Reshaping a nanobody against a bacterial SRPBCC family protein

The starting design was a 114-residue nanobody, modelled against a bacterial protein of the SRPBCC family. Its sequence was: QVQLQESGGGLVQAGGSLRLSCAASGSTIINAAVGWYRQAPGKQREFVAISMFFIVESAGSVKGRFTISRDNAKNTVYLQMNSLEPEDTAVYYCNVILDYKKYWGQGTQVTVSA

The target sequence, which may be one domain of the full protein, was: MNSKTLACVVSAPKEKVFRYLSNIENLPKWATEFCHELKVVDGKYKVLTCPAAGNMEVFFRIQADEKTGVIDMLAGPTEDQMAVFPTRVVELPGGSSAFIFTMFQPPGLPDEQFQAQYESLKKEFENLEREFGQK

A model of the two together, with the target as the first chain:
């Protein structure tokens, strides 16, 4: 199983970065290669994905723990069939933070599709850098 | 318009294996959600497996036995079916979701004998 980890450093305190990323309402602001629209249907969040992500409707949830900085992001075609994307916000010196996002290539996902989603995440990290004023 | 053609079905003994193919034409499916569904006589069509983004999932009843994959060069989706059971007997349908539209193949029969 292949994996890819991305990290970005932003000029903002851990608490501010954690609060922004753990709030699902902010997903359309930064996950611009993935989230075209965020909807609530029957009390559940769904994402209408961008054309680069296949123009689909998926369930989306965030499970976050501020004490650890862990933000698990869950997406899938049904409520019971979701992939877990482990992420974490960590404190750095000088009032900076890092956001760490790991992707895993499940069996049967083509290499090209996995690489394309990695490139999309890199673009989305640029949105986070702009949001918090990277130096 | 996406058009889908399944193949690779047939008769197999319990414990055997089959590989289903679904050839797509009309558009590339690299960014599509692709999946397999099945329908046994007198039952509703049910989910078997899906591949979308970095998500690959299977129904609980086939988990560990069936694997969805694709070959982008051939614009083709596969379902590898191992350790087949008589309860897997059904018509298997390929499904593609692209640009908020769902496309279905015509199905291929899989029959698993005891």
């Amino acid at each position: 199983m292949n994996s890819k980890t991305l990290a970005c450093v932003v000029s903002a305190p851990k608490e501010k970065v954690f609060r922004y990323l753990s709030n699902i309402e902010n997903l359309p602001k930064w996950a611009t290669e993935f989230c075209h629209e965020l909807k609530v249907v029957d009390g559940k969040y769904k994402v209408l994905t961008c054309p680069a992500a296949g123009n689909m409707e998926v369930f989306f949830r965030i499970q976050a723990d501020e004490k650890t900085g862990v933000i698990d992001m869950l997406a899938g075609p049904t409520e019971d069939q979701m992939a877990v994307f482990p992420t974490r916000v960590v404190e750095l010196p000088g009032g900076s933070s890092a956001f760490i996002f790991t992707m895993f290539q499940p069996p049967g996902l083509p290499d090209e599709q996995f690489q394309a989603q990695y490139e999309s995440l890199k673009k989305e990290f640029e949105n986070l850098e702009r949001e918090f004023g990277q130096k | 318009q996406v058009q889908l053609q399944e193949s690779g079905g047939g008769l197999v003994q319990a414990g055997g294996s089959l590989r289903l193919s679904c050839a797509a034409s009309g558009s590339t499916i690299i960014n599509a959600a692709v999946g397999w569904y099945r329908q046994a006589p007198g039952k509703q069509r049910e989910f078997v497996a899906i591949s979308m983004f970095f998500i690959v999932e299977s129904a609980g009843s086939v988990k560990g036995r069936f694997t969805i994959s694709r070959d982008n060069a051939k614009n083709t989706v596969y379902l590898q079916m191992n350790s087949l059971e008589p309860e897997d007997t059904a018509v298997y349908y390929c499904n593609v979701i692209l640009d908020y539209k769902k496309y279905w193949g015509q199905g291929t029969q899989v029959t698993v004998s005891a």

Every structure and outcome here is computed, coming from structure prediction rather than from an assay. Residues are numbered sequentially along each chain, not by an antibody scheme.

At the outset, the nanobody made most of its contacts through CDR2. Its I50 and M52 lay against target P77, F53 reached target F34, T49, A53 and M56, and F54 met target F85, M103 and Q117. Further along the loop, I55 touched target A83 and V56 touched target P106, while E57, S58 and the framework residue F47 gathered around target Q81. From CDR1, A33 rested on target M56. In CDR3, D99 hydrogen-bonded to target N55, and Y100 lay across target L48, N55 and M56.

Each design below was made by mutating the best nanobody so far, the incumbent, and was compared with it. Mutations are always in the nanobody, and the target's residues are marked as such.

1. S58D was predicted to bind about as well as the starting design. In CDR2, S58 had hydrogen-bonded to target Q81 through its backbone, which in principle an aspartate could also do. The variant could not be placed on the target with confidence, however, so the fate of that bond was unknown. The starting design remained the incumbent.

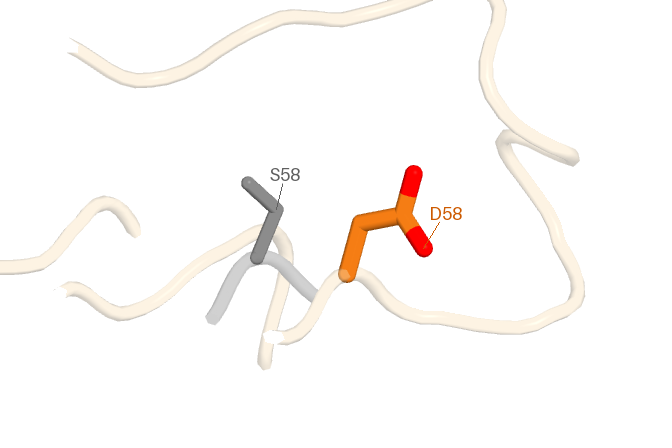
S58D, with no target residue near enough to be drawn; in the close-ups, the old side chain is gray, the new one orange and target residues blue. In every panel, a dashed line is a polar contact in that particular model; the discussion ignores those that don't recur across predictions.

2. N31L+A33P, both in CDR1, had a negative predicted effect. N31 had only grazed target A52 and G54, while A33 had rested on target M56. The new complex was too uncertain to read contacts from. Proline removes a backbone NH and restricts the chain, which may have disturbed the loop, but replacing a polar asparagine with leucine could also have mattered. Neither mutation was kept.

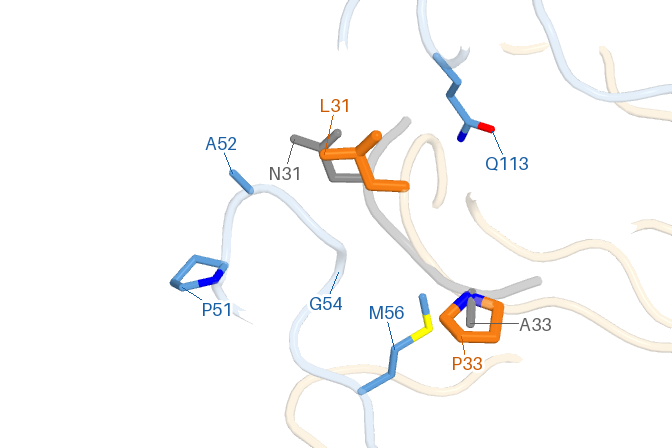
N31L+A33P, with target P51, A52, G54, M56 and Q113.

3. With I55M, the nanobody was expected to be a stronger binder. The isoleucine in CDR2 had reached only target A83, whereas methionine extended across target P77, Q81, M82 and A83. The neighbouring F54 also gained contact with target A83. A longer, unbranched and flexible side chain probably followed this surface better than one that branches next to the backbone. This design became the incumbent.

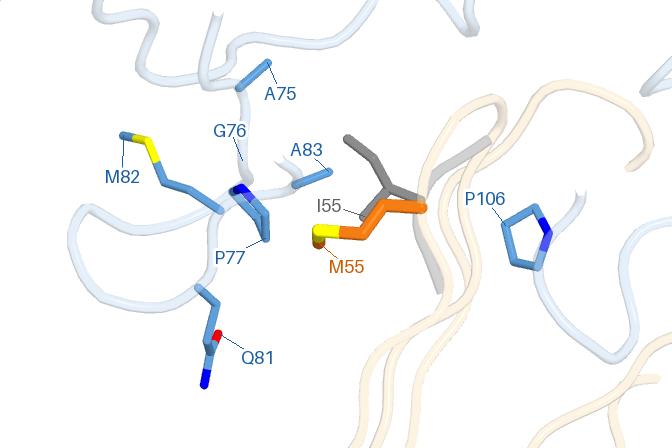
I55M, with target residues including P77, Q81, M82 and A83.

4. I30N+E57D was predicted to bind better. In CDR1, I30 had made a backbone hydrogen bond to target Q113, which N30 merely brushed. In CDR2, E57 had no longer been in consistent contact with the target, but the shorter D57 hydrogen-bonded to target Q81. Aspartate may have held its carboxylate at a better distance from the glutamine's amide, although the paired change left the credit unassigned. Both mutations were carried forward.

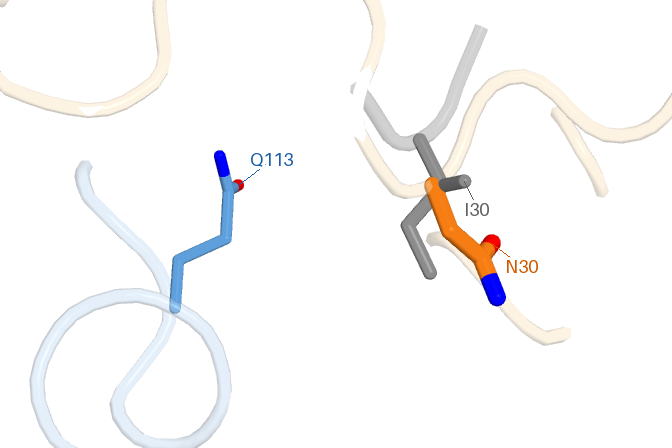
I30N, with target Q113.

5. The predicted effect of F54V+V56A+Y100N was negative. In the incumbent, F54 had occupied a largely nonpolar patch formed by target F34, V58, A75, G76, A83 and F85, and valine reached only F34, A75 and F85 of these. A56 stayed beside target P106 but exchanged target L109 for P107. In CDR3, N100 preserved the backbone hydrogen bond with target N55, while losing the tyrosine's packing and its bond to the backbone of target T49. All three side chains had shrunk, so lost packing was a plausible cause, and the design was set aside.

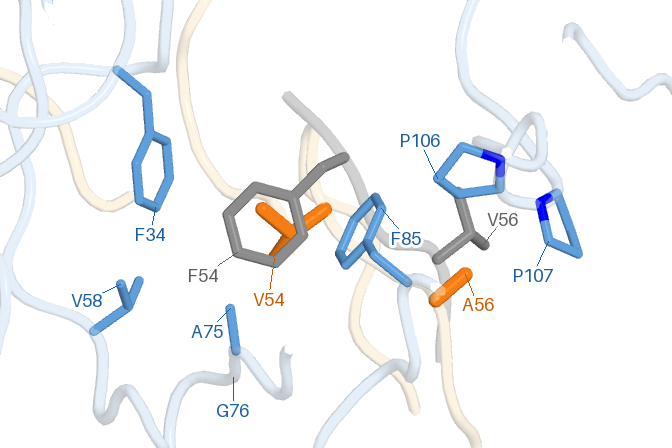
F54V+V56A, with target F34, V58, A75, G76, F85, P106 and P107.

6. A33D+M55I was expected to be a much weaker binder, and no reliable binding geometry emerged. It reversed the methionine mutation that had helped on its own, and it put a charge where the nanobody's A33 had met the nonpolar side chain of target M56. Covering a carboxylate without a polar partner is usually costly, so both mutations may have contributed. The incumbent stood.

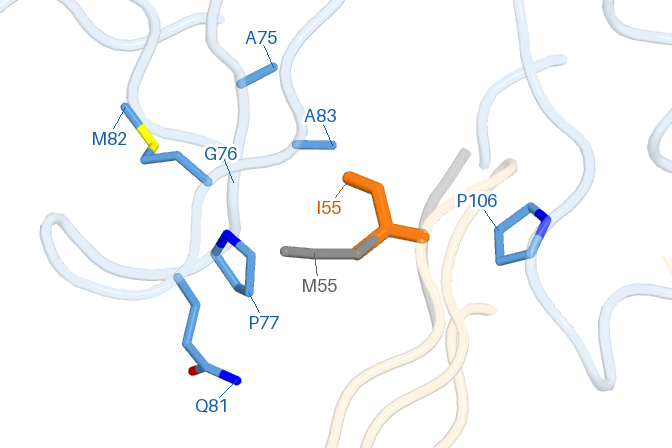
M55I, with the variant laid onto the earlier design's pose, beside target residues including P77, Q81, M82 and A83.

7. I97V had a positive predicted effect. This CDR3 position leaned on target M56 both before and after, so the contacts did not explain the gain. Valine is isoleucine less one carbon, and it may simply have fitted more comfortably beside the methionine while keeping the site nonpolar. V97 joined the incumbent.

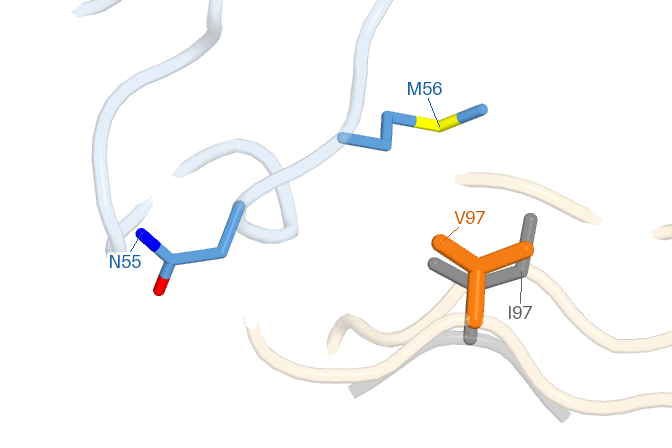
I97V, with target N55 and M56.

8. I50V+F54D+Y100F was predicted to bind far worse. V50 only skimmed target P77, where isoleucine had sat firmly. D54 left the nonpolar patch around target F34 and F85 and touched target P106 instead. F100 kept the ring's packing but, lacking a hydroxyl, lost the hydrogen bond to the backbone of target T49. The whole nanobody shifted, picking up some contacts elsewhere while its A33 came off target M56 and its F53 lost a backbone bond to target Q117. A charge in place of the ring at 54 was a likely culprit, though it was not tested alone. The design was dropped.

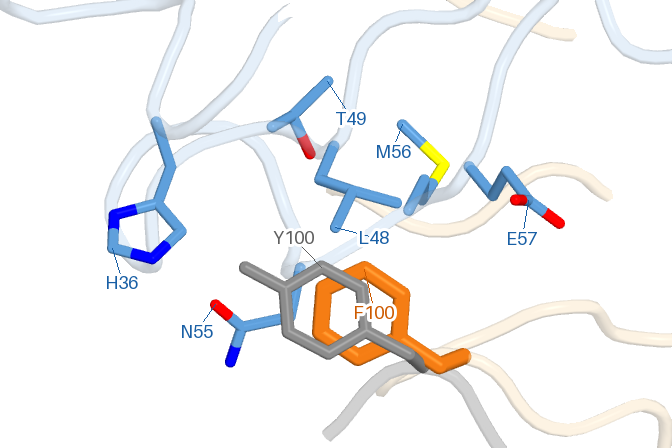
Y100F, with target H36, L48, T49, N55, M56 and E57.

9. For I50L+D57P+D99Y, the predicted effect was neutral. Leucine took over the isoleucine's contact with target P77. Proline gave up the aspartate's hydrogen bond to target Q81, and position 99 stayed at the fringe of target N55 with either side chain. The nanobody's F47 and V97 also slipped off target Q81 and M56, respectively. The bond from D57 thus seemed dispensable, at least in this combination, where gains and losses may have cancelled. The incumbent was unchanged.

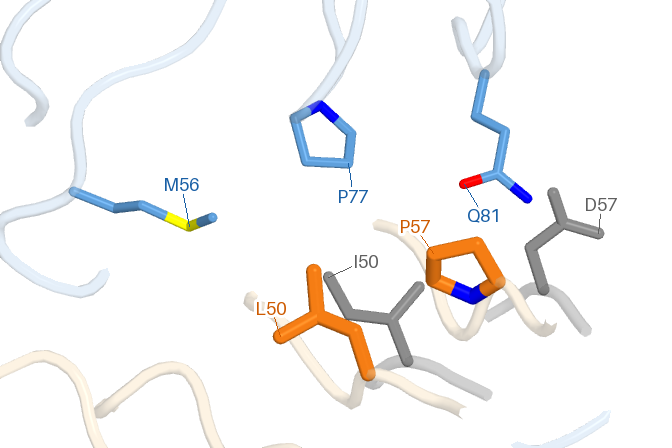
I50L+D57P, with target M56, P77 and Q81.

10. F53P+F54W was expected to be a stronger binder. W54 held on to target F34, V58, A75 and F85, let go of target G76 and A83, and added target M56 and a hydrogen bond to the backbone of target A75. Tryptophan offers a broad ring and an NH donor, which plausibly suited a nonpolar patch with a backbone carbonyl within reach. P53 lay against target A53 and M56, keeping the backbone bond to target Q117 but not the one to target Q113, which instead bonded with the nanobody's N31 and N72. Proline may also have stiffened CDR2. The pair entered the incumbent together, their separate contributions unknown.

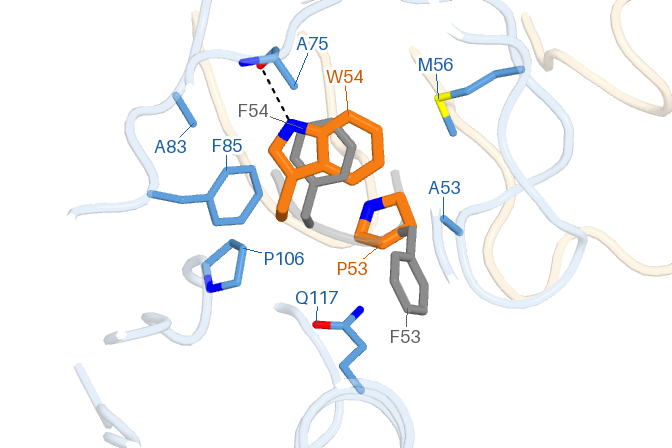
F53P+F54W, with target A53, M56, A75, A83, F85, P106 and Q117.

11. Y100W was predicted to bind worse. Like tyrosine, tryptophan covered target L48, N55 and M56 and hydrogen-bonded to the backbones of target T49 and N55. It even reached target H36, while the nanobody's N31 gained a bond to the backbone of target P51. The contacts therefore gave no reason for the decline, though the wider ring may have fitted less easily. Y100 stayed.

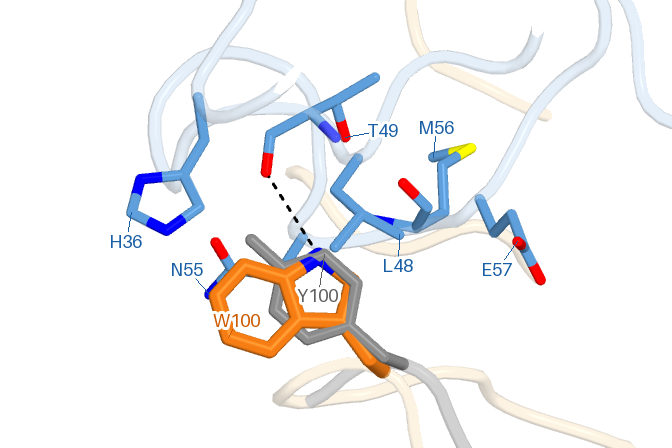
Y100W, with target H36, L48, T49, N55, M56 and E57.

12. M52W had a strongly negative predicted effect. Methionine had sat between target M56 and P77, and tryptophan spread further, onto target V58, A75 and G76. That took it into the area used by the nanobody's W54, which lost target F34 and picked up target A53 and Q117. The nanobody's P53 also came away from target A53 and M56. The added bulk apparently pushed its neighbours out of place, and the mutation was discarded.

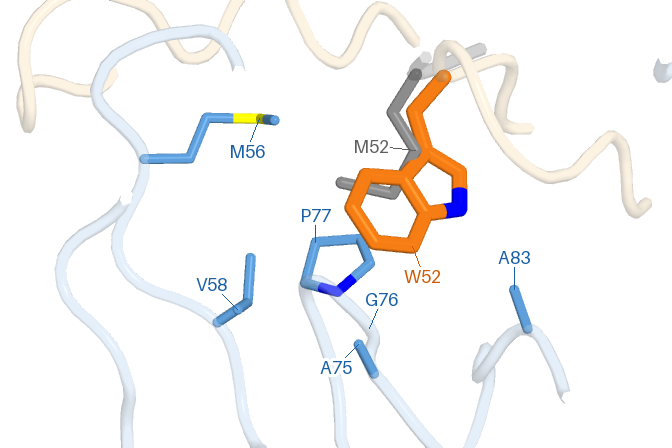
M52W, with target M56, V58, A75, G76, P77 and A83.

13. With V56M+Y100H, the nanobody was expected to be a far weaker binder. The new methionine in CDR2 stayed on target P106 and traded target P107 for G108. H100 still bonded with target N55 but no longer reached target L48, T49 or M56. Hydrogen bonds from the nanobody's N31 to target Q113 and from its D57 to target Q81 also disappeared. The smaller, more polar histidine probably could not span the tyrosine's site, although the methionine may have shared the blame. Neither was retained.

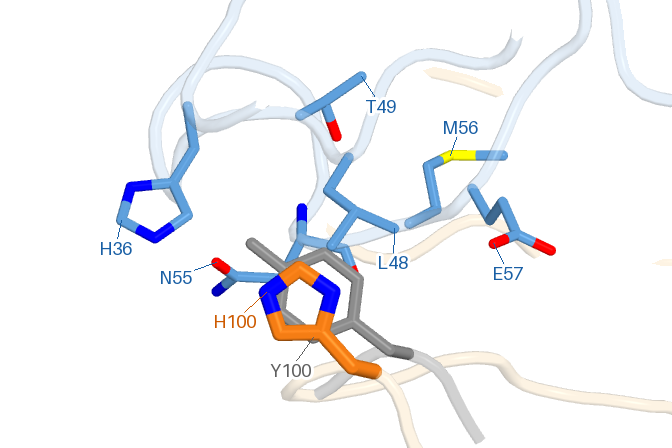
Y100H, with target H36, L48, T49, N55, M56 and E57.

14. D57N+V97K was predicted to bind much worse. N57 made only glancing contact with target Q81, where aspartate had hydrogen-bonded, and K97 lost the valine's hold on target M56. Since design 9 had given up these same contacts with no net change, their loss alone seemed an incomplete explanation. Placing a long, charged lysine at a nonpolar site may have carried its own cost. The incumbent held its place.

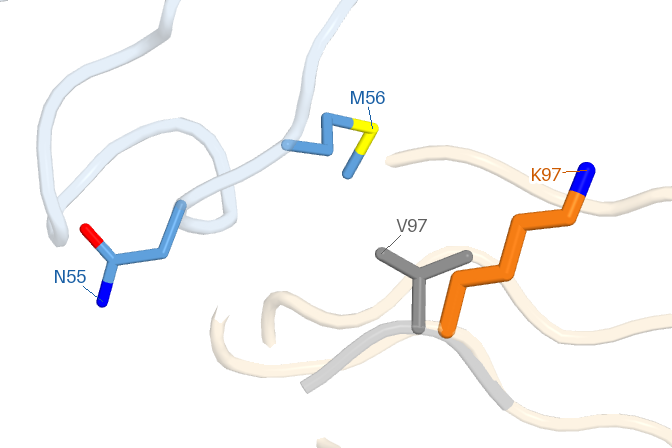
V97K, with target N55 and M56.

15. The predicted effect of A33G+W54F was strongly negative. Without the alanine's methyl group, G33 made only faint contact with target G54 and M56. F54 still met target F34, A75 and F85, but lost target M56 and V58 and had no ring NH to offer the backbone of target A75. Both mutations withdrew packing from target M56, and glycine may also have loosened CDR1. The design went no further.

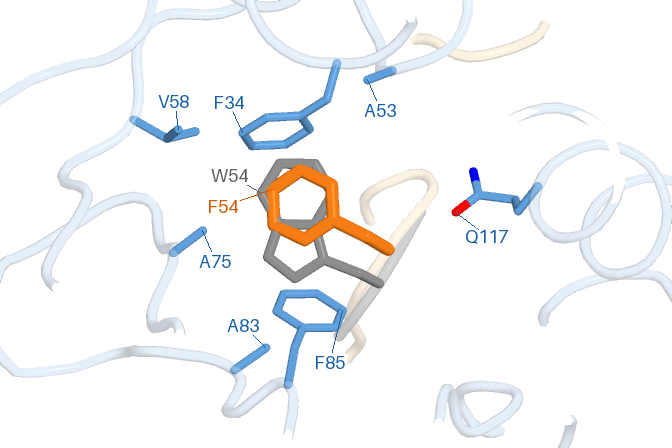
W54F, with target F34, A53, V58, A75, A83, F85 and Q117.

16. T28S+W54F+S58Y was expected to be a weaker binder. Positions 28 in CDR1 and 58 in CDR2 made no lasting contact with the target before or after. F54 again gave up target M56, V58 and the hydrogen bond to target A75, and the nanobody's P53 lost target M56. This pointed to the missing tryptophan, though indirect effects of the other mutations could not be excluded. None was adopted.

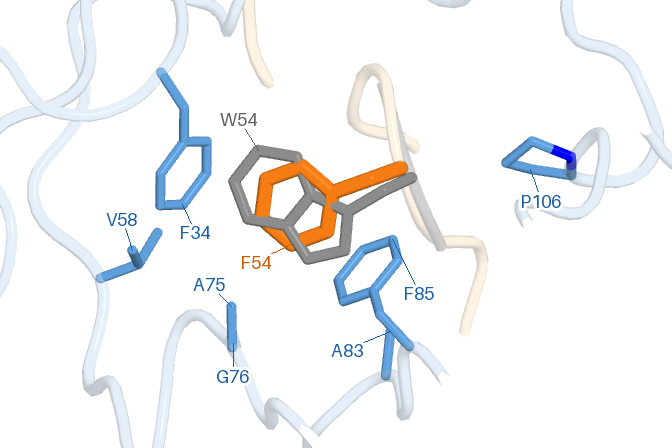
W54F, with target F34, V58, A75, G76, A83, F85 and P106.

17. W54S was predicted to bind far worse, and the nanobody's position on the target became uncertain. Tryptophan had covered target F34, M56, V58, A75 and F85. Serine can donate a hydrogen bond, but it is presumably much too small and polar to fill that space. As a single mutation, this was the clearest evidence that the modelled interface relied on position 54, and W54 stayed.

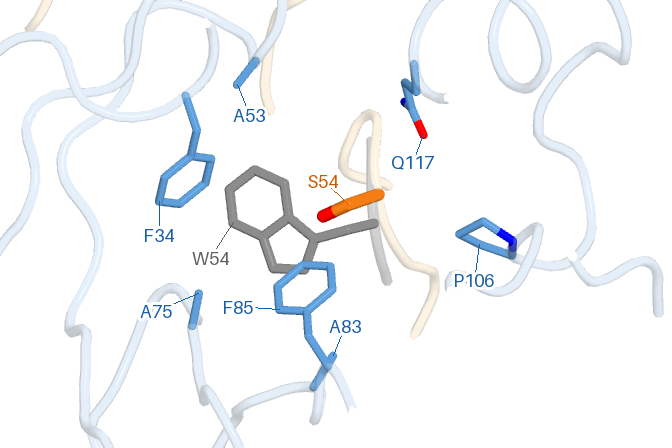
W54S, with the variant laid onto the earlier design's pose, beside target F34, A53, A75, A83, F85, P106 and Q117.

18. I29L+V34A+M52L had a positive predicted effect. The CDR1 positions 29 and 34 stayed clear of the target, and L52 sat between target M56 and P77, just as methionine had. The differences appeared elsewhere: the nanobody's N31 bonded to the backbone of target P51, its framework residues S69 and R70 met target G108, the latter through a backbone hydrogen bond, and its P53 left target A53. The mutations may have subtly adjusted how the nanobody sat, but none could be credited individually. All three were kept.

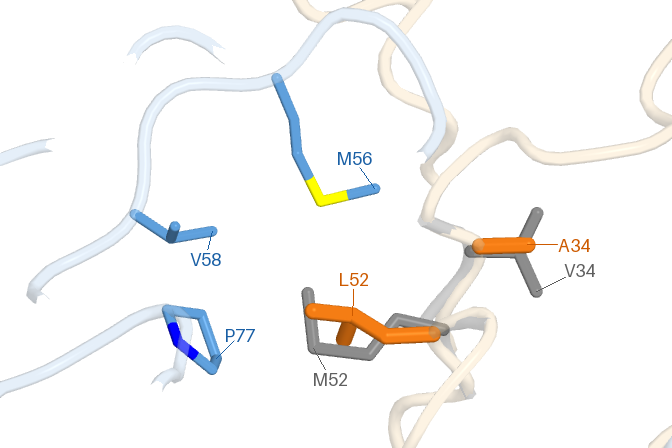
V34A+M52L, with target M56, V58 and P77.

Design 18 was the best overall. It carried I29L+I30N+V34A+M52L+F53P+F54W+I55M+E57D+I97V, had a confidently modelled interface and was predicted to bind far better than the starting design.

Its sequence was: QVQLQESGGGLVQAGGSLRLSCAASGSTLNNAAAGWYRQAPGKQREFVAISLPWMVDSAGSVKGRFTISRDNAKNTVYLQMNSLEPEDTAVYYCNVVLDYKKYWGQGTQVTVSA

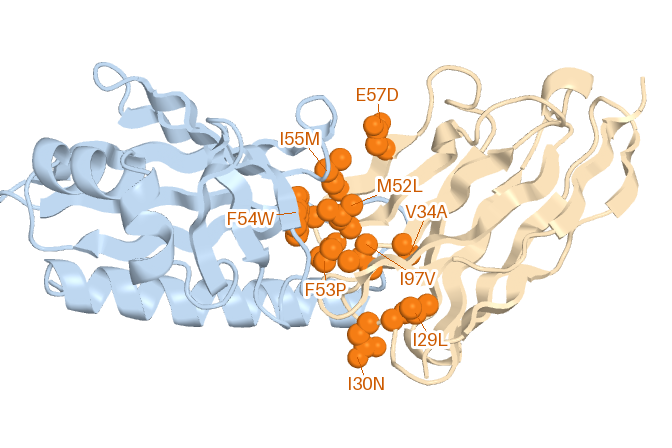
The whole final complex, with the target in pale blue, the nanobody in pale orange and side chains that differ from the start as orange spheres.

Against this target, the predictions favored an interface built around CDR2. Nanobody position 54 did best with a large aromatic side chain, particularly tryptophan alongside P53, covering target F34, V58, A75 and F85 and bonding to the backbone of A75. Position 55 preferred methionine to isoleucine for the stretch from target P77 to A83. Position 52 suited a medium-sized nonpolar residue, leucine or methionine, between target M56 and P77. Small nonpolar side chains, A33 and V97, served well against target M56. At position 100, tyrosine combined packing on target L48, N55 and M56 with hydrogen bonds to the target's backbone, and no design that replaced it did as well.

Around that core, the favored design had polar contacts from its N31 and N72 to target Q113 and from its D57 to target Q81, though none was shown to be essential. The predictions argued most directly against a small polar residue at 54 and against tryptophan at 52 or 100. On the less certain evidence of combined mutations, they also discouraged charges at 33, 54 and 97, and glycine or proline at 33. They favored side chains sized to their sites, and touching more of the target did not by itself improve predicted binding.